Comparing antibody variants against a YdhG-like protein

The target is a YdhG-like domain-containing protein from Bacteroidota: MEALENYYLNKTEPNQSCLLALRSIILNQDKDINETQKWGMPCFCYKKKIFCYLWTNKKTNEPYILMVEGKLLDFPELEEGDRKKMKVLKVNPNQDLPIKTIETILQKALEFYRI

The starting Fv and first reference, with VH and VL each numbered sequentially: VH: EVQLVQSGAEVKKPGESLKISCKGSGYQFKDYAIGWVRQMPGKGLEWMGIIFPFISYIRYSPSFQGQVTISADKSITTAYLQWSSLKASDTAMYYCARMPMFLLGGDLHWGQGTLVTVSS VL: DIVMTQTPLSSPVTLGQPASISCRSSQSLLYGNGRNGLYWLQQRPGQPPRLLIYEASNRASGVPDRFSGSGAGTDFTLKISRVEAEDVGVYYCMQDLQFYATFGGGTKVEIK

The two are predicted to dock like this:
Amino acid sequence: MEALENYYLNKTEPNQSCLLALRSIILNQDKDINETQKWGMPCFCYKKKIFCYLWTNKKTNEPYILMVEGKLLDFPELEEGDRKKMKVLKVNPNQDLPIKTIETILQKALEFYRI
Amino acid sequence: EVQLVQSGAEVKKPGESLKISCKGSGYQFKDYAIGWVRQMPGKGLEWMGIIFPFISYIRYSPSFQGQVTISADKSITTAYLQWSSLKASDTAMYYCARMPMFLLGGDLHWGQGTLVTVSS
Amino acid sequence: DIVMTQTPLSSPVTLGQPASISCRSSQSLLYGNGRNGLYWLQQRPGQPPRLLIYEASNRASGVPDRFSGSGAGTDFTLKISRVEAEDVGVYYCMQDLQFYATFGGGTKVEIK
Repeated sequence: MEALENYYLNKTEPNQSCLLALRSIILNQDKDINETQKWGMPCFCYKKKIFCYLWTNKKTNEPYILMVEGKLLDFPELEEGDRKKMKVLKVNPNQDLPIKTIETILQKALEFYRI
Repeated sequence: EVQLVQSGAEVKKPGESLKISCKGSGYQFKDYAIGWVRQMPGKGLEWMGIIFPFISYIRYSPSFQGQVTISADKSITTAYLQWSSLKASDTAMYYCARMPMFLLGGDLHWGQGTLVTVSS
Repeated sequence: DIVMTQTPLSSPVTLGQPASISCRSSQSLLYGNGRNGLYWLQQRPGQPPRLLIYEASNRASGVPDRFSGSGAGTDFTLKISRVEAEDVGVYYCMQDLQFYATFGGGTKVEIK
């Protein structure tokens, strides 16, 4: 069994279904996005550049997307927190996913990778 | 230029505590993970654990869980590896490494190593 | 743990001749997209390790083209087409798919 698939399969609901939906959304944004795993985090790359990580909050267990070039993105849904470059997009696993909002943010981020 | 500068060699006795350091410079410390690797005399490399300061997350390899403490101080861009009670079997070279976070196959940078000798 | 098994343990080589190092993992290192989470490191005497090959077959920056990596899944090979004096050292395979890396036991390359 692949270590990456174990990450997803070992999550409890509703977090597992939410993470799998987010995985699909991210992969569908561009044919050049590839998934790997780095140090226990699912990692999505645009060609050789790391685009985002998909993880869960330690305290709340809620899924989030860690946007690697977050400082280039100005969306109210993104949290900088204690970071310099990266920003967090929190996702509530107990509600319908805001798919259009998520895709808008992901597509805006991809503009910086396509150049 | 990315640099990881580790603290100097240590000679200790069994039962003593020790904290060694790895100071990063030339990059945004808060955006990168730092790992620790042990190399016992004449032996291969062993991964000890990794810290992700930017998400306050630490993972240990099973062999080192409960044996050492990994930490970081973001204000001085320094990662630490710490023992509460050293054993003779802790005699080894210890490396820190900055993990690539932005590029696949990218900047895997190593410190120069810290030799720890525990006499017994 | 994903166990990484290297062969040979020692590879004495005549200068200018090829060397071949094998690494086998206890589990597949394939990502879902066909990439492999396998790396090759070189440790020259008295130095920290350095990256040679990432994702099984890609040379890291500054690595001479006499180094090549191949393989997929569970079986991987590092080749040095013509060994030079500066290639003396210990070579490790490594996976980074889990929360922690695991290393092969190392292969010492030396000039005979």

Every structure and binding verdict here is a computed prediction, not a measurement.

1. VH Ile55Glu changes a CDR-H2 residue resting on target Trp55. VL Arg35Asn and Phe99Asn replace residues that graze target Lys47 and lie against Gly40, respectively. Is binding stronger or weaker? Prediction: stronger, and this variant becomes the reference. Glu55 keeps the Trp55 contact, hydrogen-bonds to target Tyr64 and forms a salt bridge with Arg83. Giving those polar groups a partner probably helps, though the three swaps share the credit.

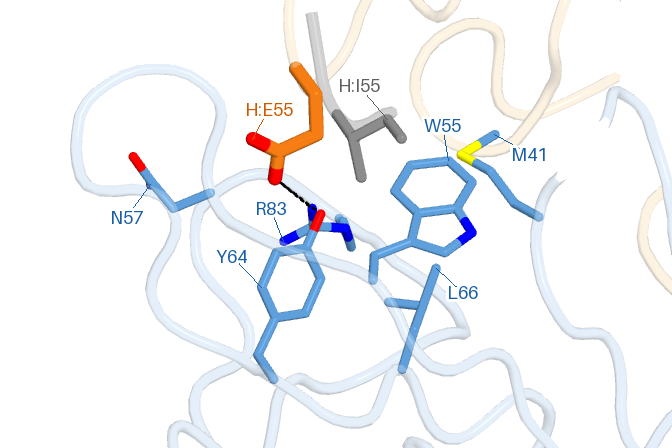
VH Ile55Glu near target Trp55, Tyr64 and Arg83, with the old side chain gray, the new one orange and target residues blue. Only one of the repeated predictions is pictured each time, with dashes for its possible hydrogen bonds; a bond that most other predictions lack is treated as absent in the text.

2. VH Glu55Met removes the charge paired with target Arg83, while VL Asn35Trp and Asn58Val replace residues that brush target Lys48. Is this a gain or a loss for binding? Prediction: seemingly a large loss. The variant has no reliable modeled position on the target. Losing the glutamate's polar contacts may contribute, as may the bulky tryptophan.

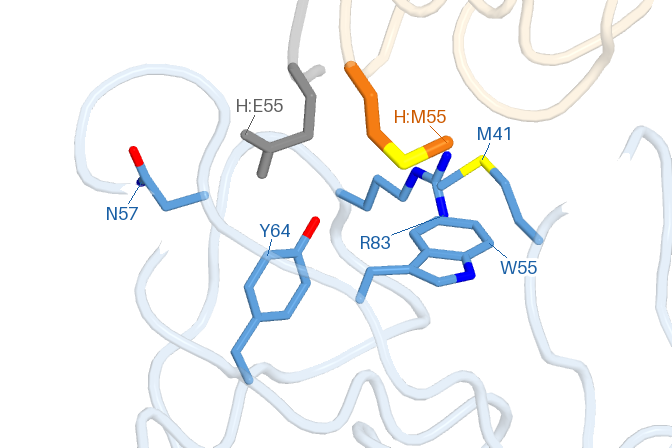
VH Glu55Met beside target Trp55, Tyr64 and Arg83.

3. Consider VH Phe52Tyr, which adds a hydroxyl to a CDR-H2 ring nestled among target Trp39, Met41 and Trp55. Does it raise, lower or preserve binding? Prediction: lowers it. The new contacts are uncertain, but a polar hydroxyl may lack room or a hydrogen-bond partner in this greasy patch.

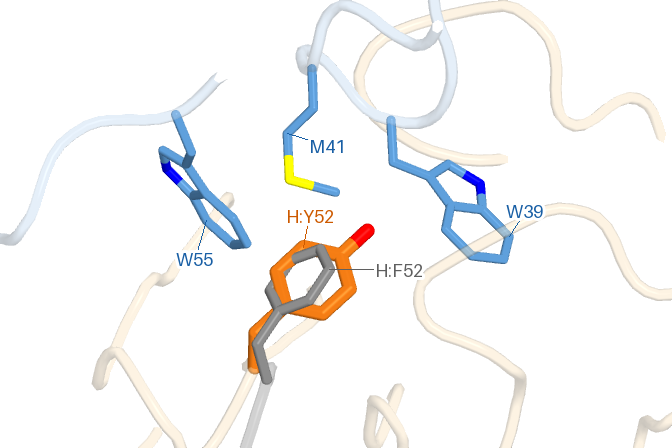
VH Phe52Tyr among target Trp39, Met41 and Trp55.

4. VH Asp31Leu alters a residue skimming target Arg83 through Met86, and VH Glu55Thr removes the Arg83 partner. VH Tyr57Asn replaces a tyrosine that contacts target Met41, Trp55 and Lys58 and bonds to the Thr56 backbone. Is this a worse binder than the reference? Prediction: yes, far worse. No dependable structure emerges, though shrinking two CDR-H2 contact residues together could plausibly loosen that loop's hold.

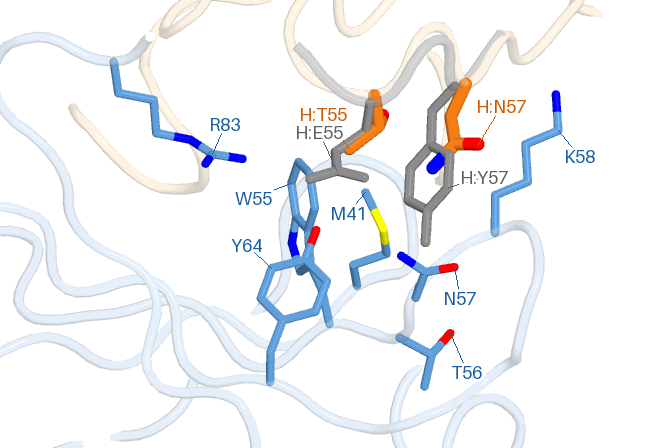
VH Glu55Thr and Tyr57Asn, laid onto the reference pose near target Met41, Trp55, Lys58 and Arg83.

5. VH Glu55Asp, on its own, shortens the acid that reaches target Tyr64 and Arg83. Which word fits its binding, stronger or weaker? Prediction: weaker. The complex cannot be modeled with confidence. Since the charge is unchanged, reach and geometry seem to matter here.

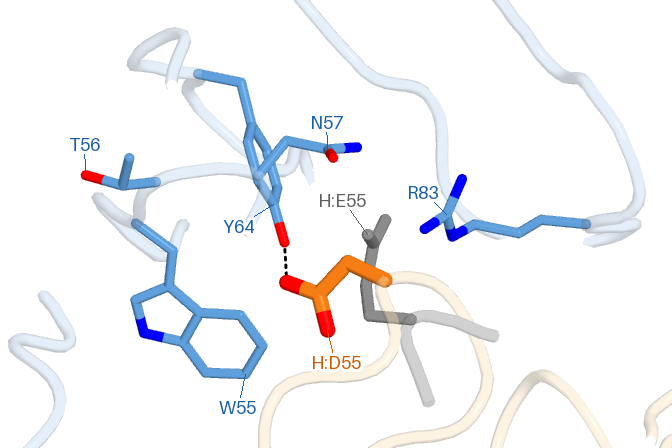
VH Glu55Asp with target Trp55, Tyr64 and Arg83.

6. VH Lys30Thr changes a CDR-H1 residue lying against target Asp82. VH Tyr57Leu replaces the ring on target Met41, Trp55 and Lys58, and VL Asn99Leu alters a light contact with target Trp39 and Gly40. Would you call this a gain or a loss? Prediction: seemingly a gain, and all three swaps enter the reference. Thr30 hydrogen-bonds to the Asp82 backbone, Leu57 keeps only Lys58, and Leu99 stays peripheral. VL Leu97 also gains a backbone bond to target Trp39. The added bonds may outweigh the tyrosine's lost contacts.

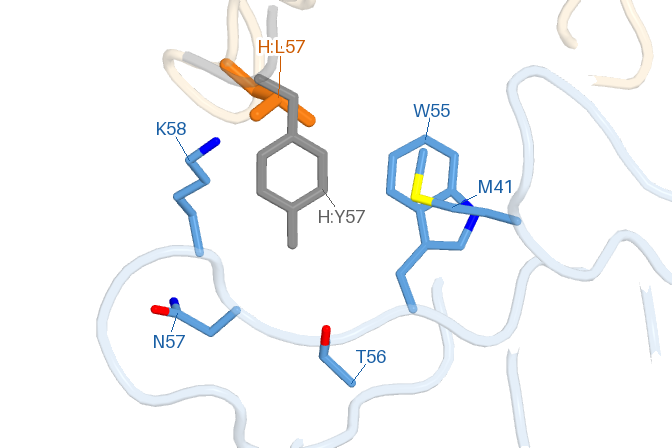
VH Tyr57Leu near target Met41, Trp55 and Lys58.

7. Consider VH Phe54Ser, Met101Glu and Phe102Leu. Phe54 leans on target Trp55, Arg83 and Met86. In CDR-H3, Met101 meets target Trp39 and Tyr53, while Phe102 covers Val68, Lys85 and Met86. Does binding rise, fall or hold? Prediction: it falls sharply. Glu101 finds a salt bridge with target Lys85, but much of the packing disappears, as does the backbone bond from VH 102 to target Ile50. One charge pair apparently cannot repay those losses.

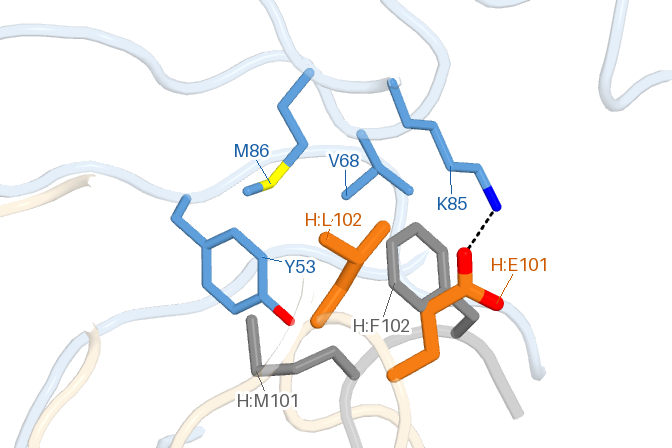
VH Phe102Leu and Met101Glu near target Tyr53, Val68, Lys85 and Met86, with the old binder laid onto the new pose.

8. VL Ala101Val enlarges a CDR-L3 residue that has no consistent target contact in the reference. Does this make a worse binder? Prediction: no, it binds better and becomes the reference. Valine just reaches target Trp39, and VH Met101 gains contact with target Met86. So faint a touch hardly explains the result, although the extra bulk may help settle neighboring loops.

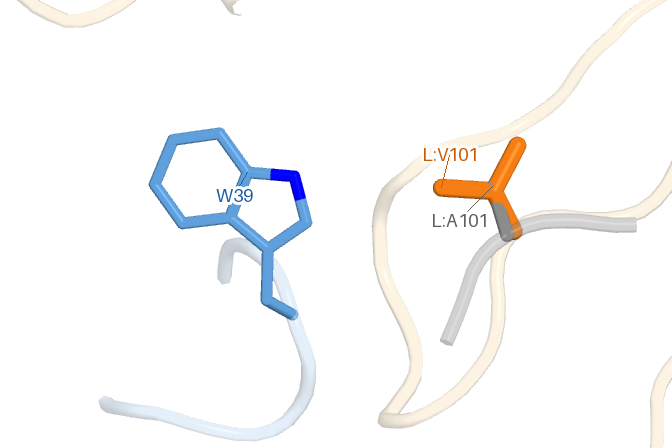
VL Ala101Val beside target Trp39.

9. VH Phe102Ala removes the ring over target Val68, Lys85 and Met86. VL Gly32Leu adds bulk near target Asn34 and Glu35, and VL Asp96Gln neutralizes the salt-bridge partner of target Lys38. Stronger binding or weaker? Prediction: weaker. Ala102 keeps only its backbone bond to target Ile50, Leu32 makes glancing contacts, and Gln96 trades the salt bridge for a hydrogen bond to target Trp39. Both the missing ring and the missing charge are plausible costs.

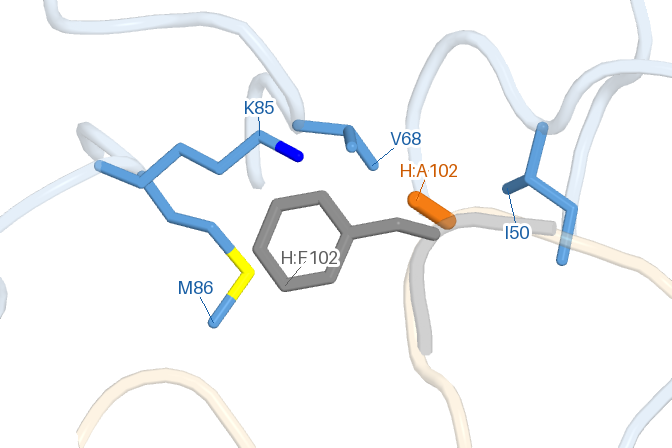
VH Phe102Ala with target Ile50, Val68, Lys85 and Met86.

10. VH Glu55Asp shortens the partner of target Arg83, VL Asn58Gln lengthens a residue grazing target Lys48, and VL Asp96Ile replaces the acid at target Lys38. Is that a gain or a loss? Prediction: seemingly a heavy loss. There is no trustworthy structure to inspect. Asp55 was already unfavorable alone, and leaving Lys38 beside a hydrocarbon may compound the damage.

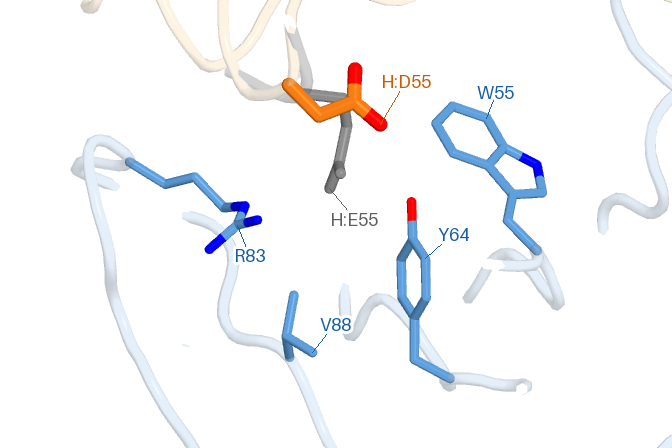
VH Glu55Asp, laid onto the reference pose near target Trp55, Tyr64, Arg83 and Val88.

11. Consider VH Phe54Ser and Met101Phe with VL Tyr31Asp. The old VH residues both touch target Met86, among other partners, while Tyr31 in CDR-L1 contacts target Met1 and Thr36 and hydrogen-bonds to Gln37. Is binding raised, lowered or preserved? Prediction: lowered. Phe101 extends its packing to target Trp55 and Leu66, but Ser54 merely brushes Arg83 and Asp31 keeps only Thr36. One added ring apparently fails to offset two removed.

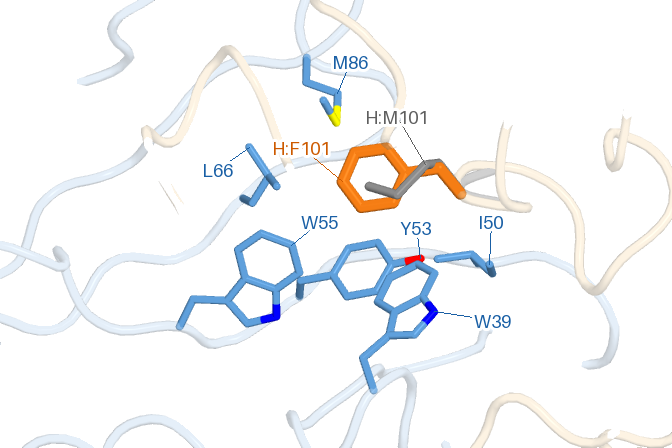
VH Met101Phe among target Trp39, Tyr53, Trp55, Leu66 and Met86.

12. VH Leu103Met changes a residue skimming target Ile50, and VH Leu104Tyr one tucked against target Cys45, Lys48 and Ile50. VL Tyr31Leu replaces the hydrogen-bond partner of target Gln37. Is this variant worse than the reference? Prediction: yes, it binds worse. Met103 stays marginal, Tyr104 exchanges Cys45 and Lys48 for target Gln37 and Lys38, and Leu31 touches only target Thr36. VH Phe102 also loses its backbone bond to Ile50, suggesting that CDR-H3 sits less snugly.

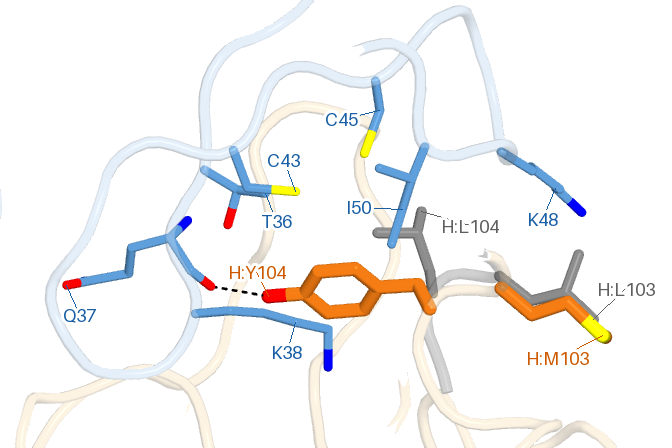
VH Leu104Tyr and Leu103Met near target Gln37, Lys38, Cys45, Lys48 and Ile50.

13. VH Phe54Ser, now alone, removes the ring against target Trp55, Arg83 and Met86. Pick a word for its binding: stronger or weaker? Prediction: weaker. Serine retains just a faint contact with Arg83. This isolates the swap and suggests that the site benefits from a broad nonpolar surface, which serine cannot supply.

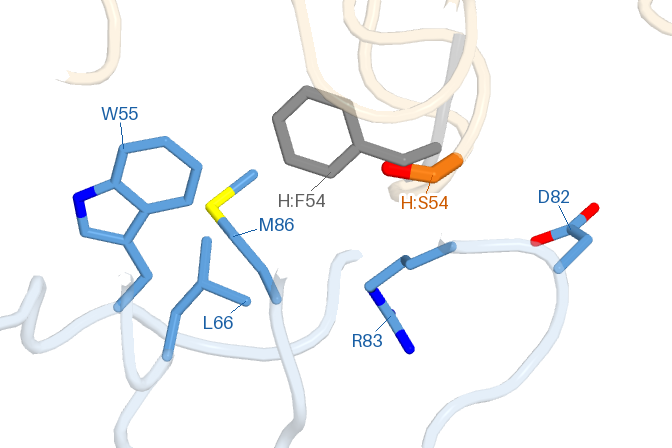
VH Phe54Ser beside target Trp55, Arg83 and Met86.

14. VH Phe102Val shrinks the side chain on target Val68, Lys85 and Met86. VH Leu103Phe and VL Asn58Asp change residues that graze target Ile50 and Lys48, respectively. A gain or a loss, in your view? Prediction: seemingly neither, so the reference stays. Val102 loses Met86 but keeps its other contacts, including the Ile50 backbone bond. Phe103 settles against target Lys49, and Asp58 forms a salt bridge with Lys48. These additions may balance the lost packing.

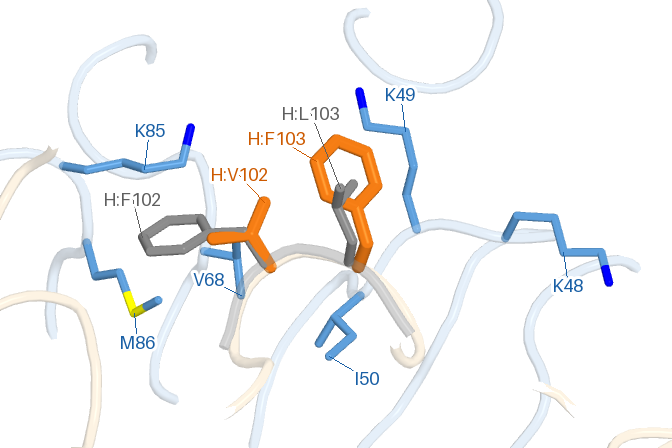
VH Phe102Val and Leu103Phe with target Lys49, Ile50, Val68, Lys85 and Met86.

15. Consider VH Glu55Arg, which reverses the charge facing target Arg83, with VH Ile58Met at the fringe of target Lys58 and VL Tyr39Asn at a hydrogen bond to target Lys38. Do they raise, lower or preserve binding? Prediction: they lower it greatly. The binder cannot be placed reliably. Repulsion between the arginines is a reasonable suspect, but the other swaps could contribute.

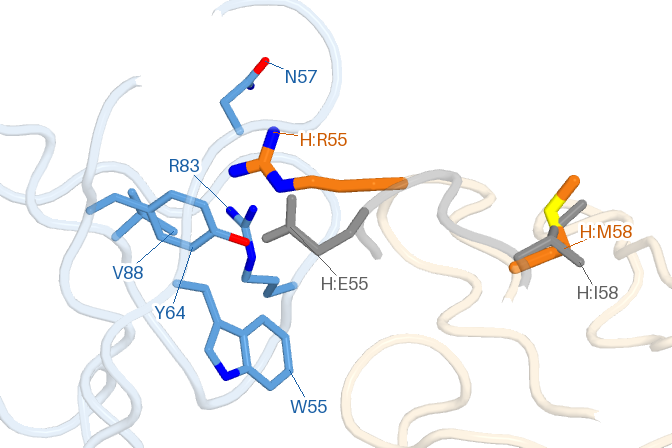
VH Glu55Arg and Ile58Met, laid onto the reference pose near target Trp55, Tyr64 and Arg83.

16. VH Met101Trp enlarges the residue on target Trp39, Tyr53 and Met86. VL Tyr31Val replaces the partner of target Gln37, and VL Gly32Ile adds a side chain near target Asn34. Does this bind worse than the reference? Prediction: yes, much worse. Trp101 adds target Trp55 and Leu66, and Ile32 rests on Asn34. However, Val31 lacks the Gln37 bond, and VH Arg59 lets go of target Trp39 and Met41. The extra bulk may disturb neighboring contacts.

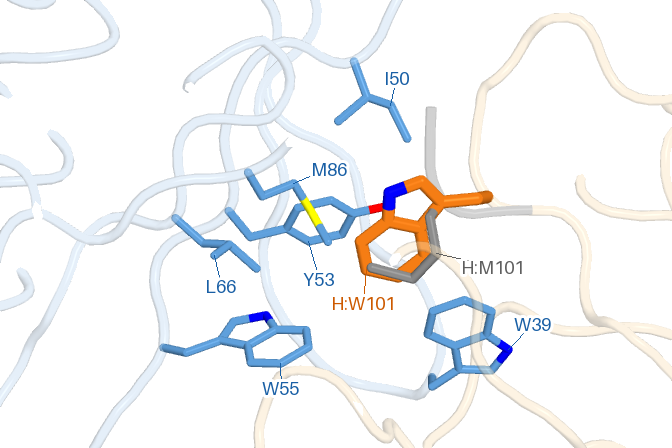
VH Met101Trp among target Trp39, Tyr53, Trp55, Leu66 and Met86.

17. VH Phe102Leu replaces the ring on target Val68, Lys85 and Met86, and VL Asn33Gly removes a side chain bonded to target Asn34. VL Leu97Phe changes a residue whose backbone pairs with target Trp39 and Gly40. Is binding stronger or weaker? Prediction: far weaker. Leu102 holds only Val68, while Gly33 and Phe97 make glancing contacts. All three positions lose backbone hydrogen bonds, suggesting that the swaps shift the loops themselves.

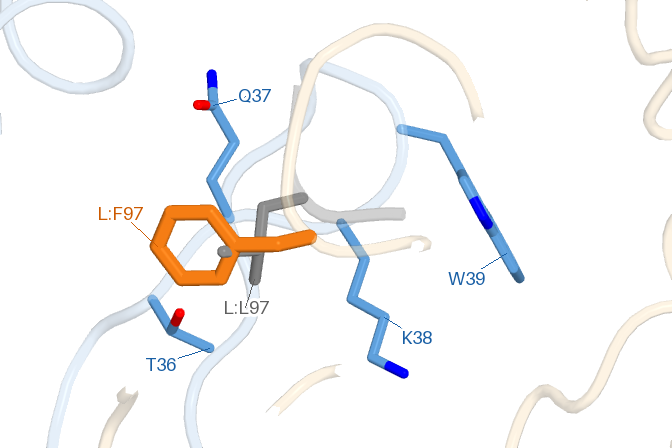
VL Leu97Phe beside target Thr36, Gln37, Lys38 and Trp39.

The best design overall is variant 8, which has a confidently modeled interface and is predicted to bind far better than the start. It carries VH Lys30Thr, Ile55Glu and Tyr57Leu, plus VL Arg35Asn, Phe99Leu and Ala101Val.

Its sequence: VH: EVQLVQSGAEVKKPGESLKISCKGSGYQFTDYAIGWVRQMPGKGLEWMGIIFPFESLIRYSPSFQGQVTISADKSITTAYLQWSSLKASDTAMYYCARMPMFLLGGDLHWGQGTLVTVSS VL: DIVMTQTPLSSPVTLGQPASISCRSSQSLLYGNGNNGLYWLQQRPGQPPRLLIYEASNRASGVPDRFSGSGAGTDFTLKISRVEAEDVGVYYCMQDLQLYVTFGGGTKVEIK

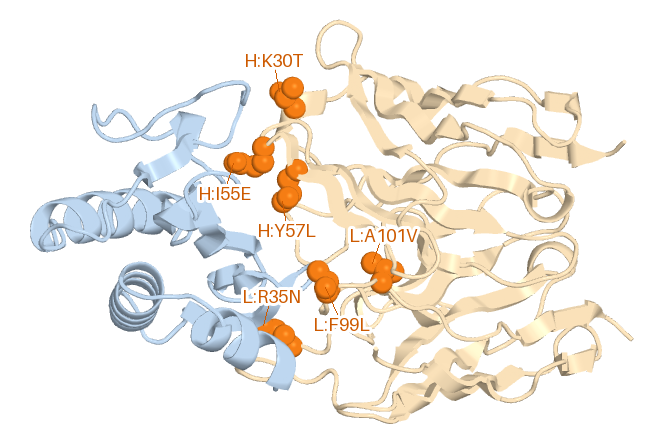
The final complex, with the target pale blue, the binder pale orange and side chains that differ from the start as orange spheres.

For this target, the predictions favor a nonpolar center over Trp39, Met41, Tyr53, Trp55 and Met86, supplied by VH Phe52, Phe54 and Met101. Single swaps support both phenylalanines, as well as valine over alanine at VL 101. The case for VH Met101, Phe102 and Leu104 rests on combined swaps, and valine at VH 102 is tolerated alongside new contacts nearby.

Around that center, they favor well-placed polar partners: VH Glu55 for target Tyr64 and Arg83, VL Asp96 and Tyr39 for target Lys38, and VL Tyr31 and Asn33 for target Gln37 and Asn34. They also favor keeping the backbone bonds from VH 102 to target Ile50 and from CDR-L3 to target Trp39 and Gly40. They argue against adding a hydroxyl at VH 52, trimming VH 54 to serine, shortening the acid at VH 55, or adding bulk in CDR-H3 while giving up established contacts elsewhere.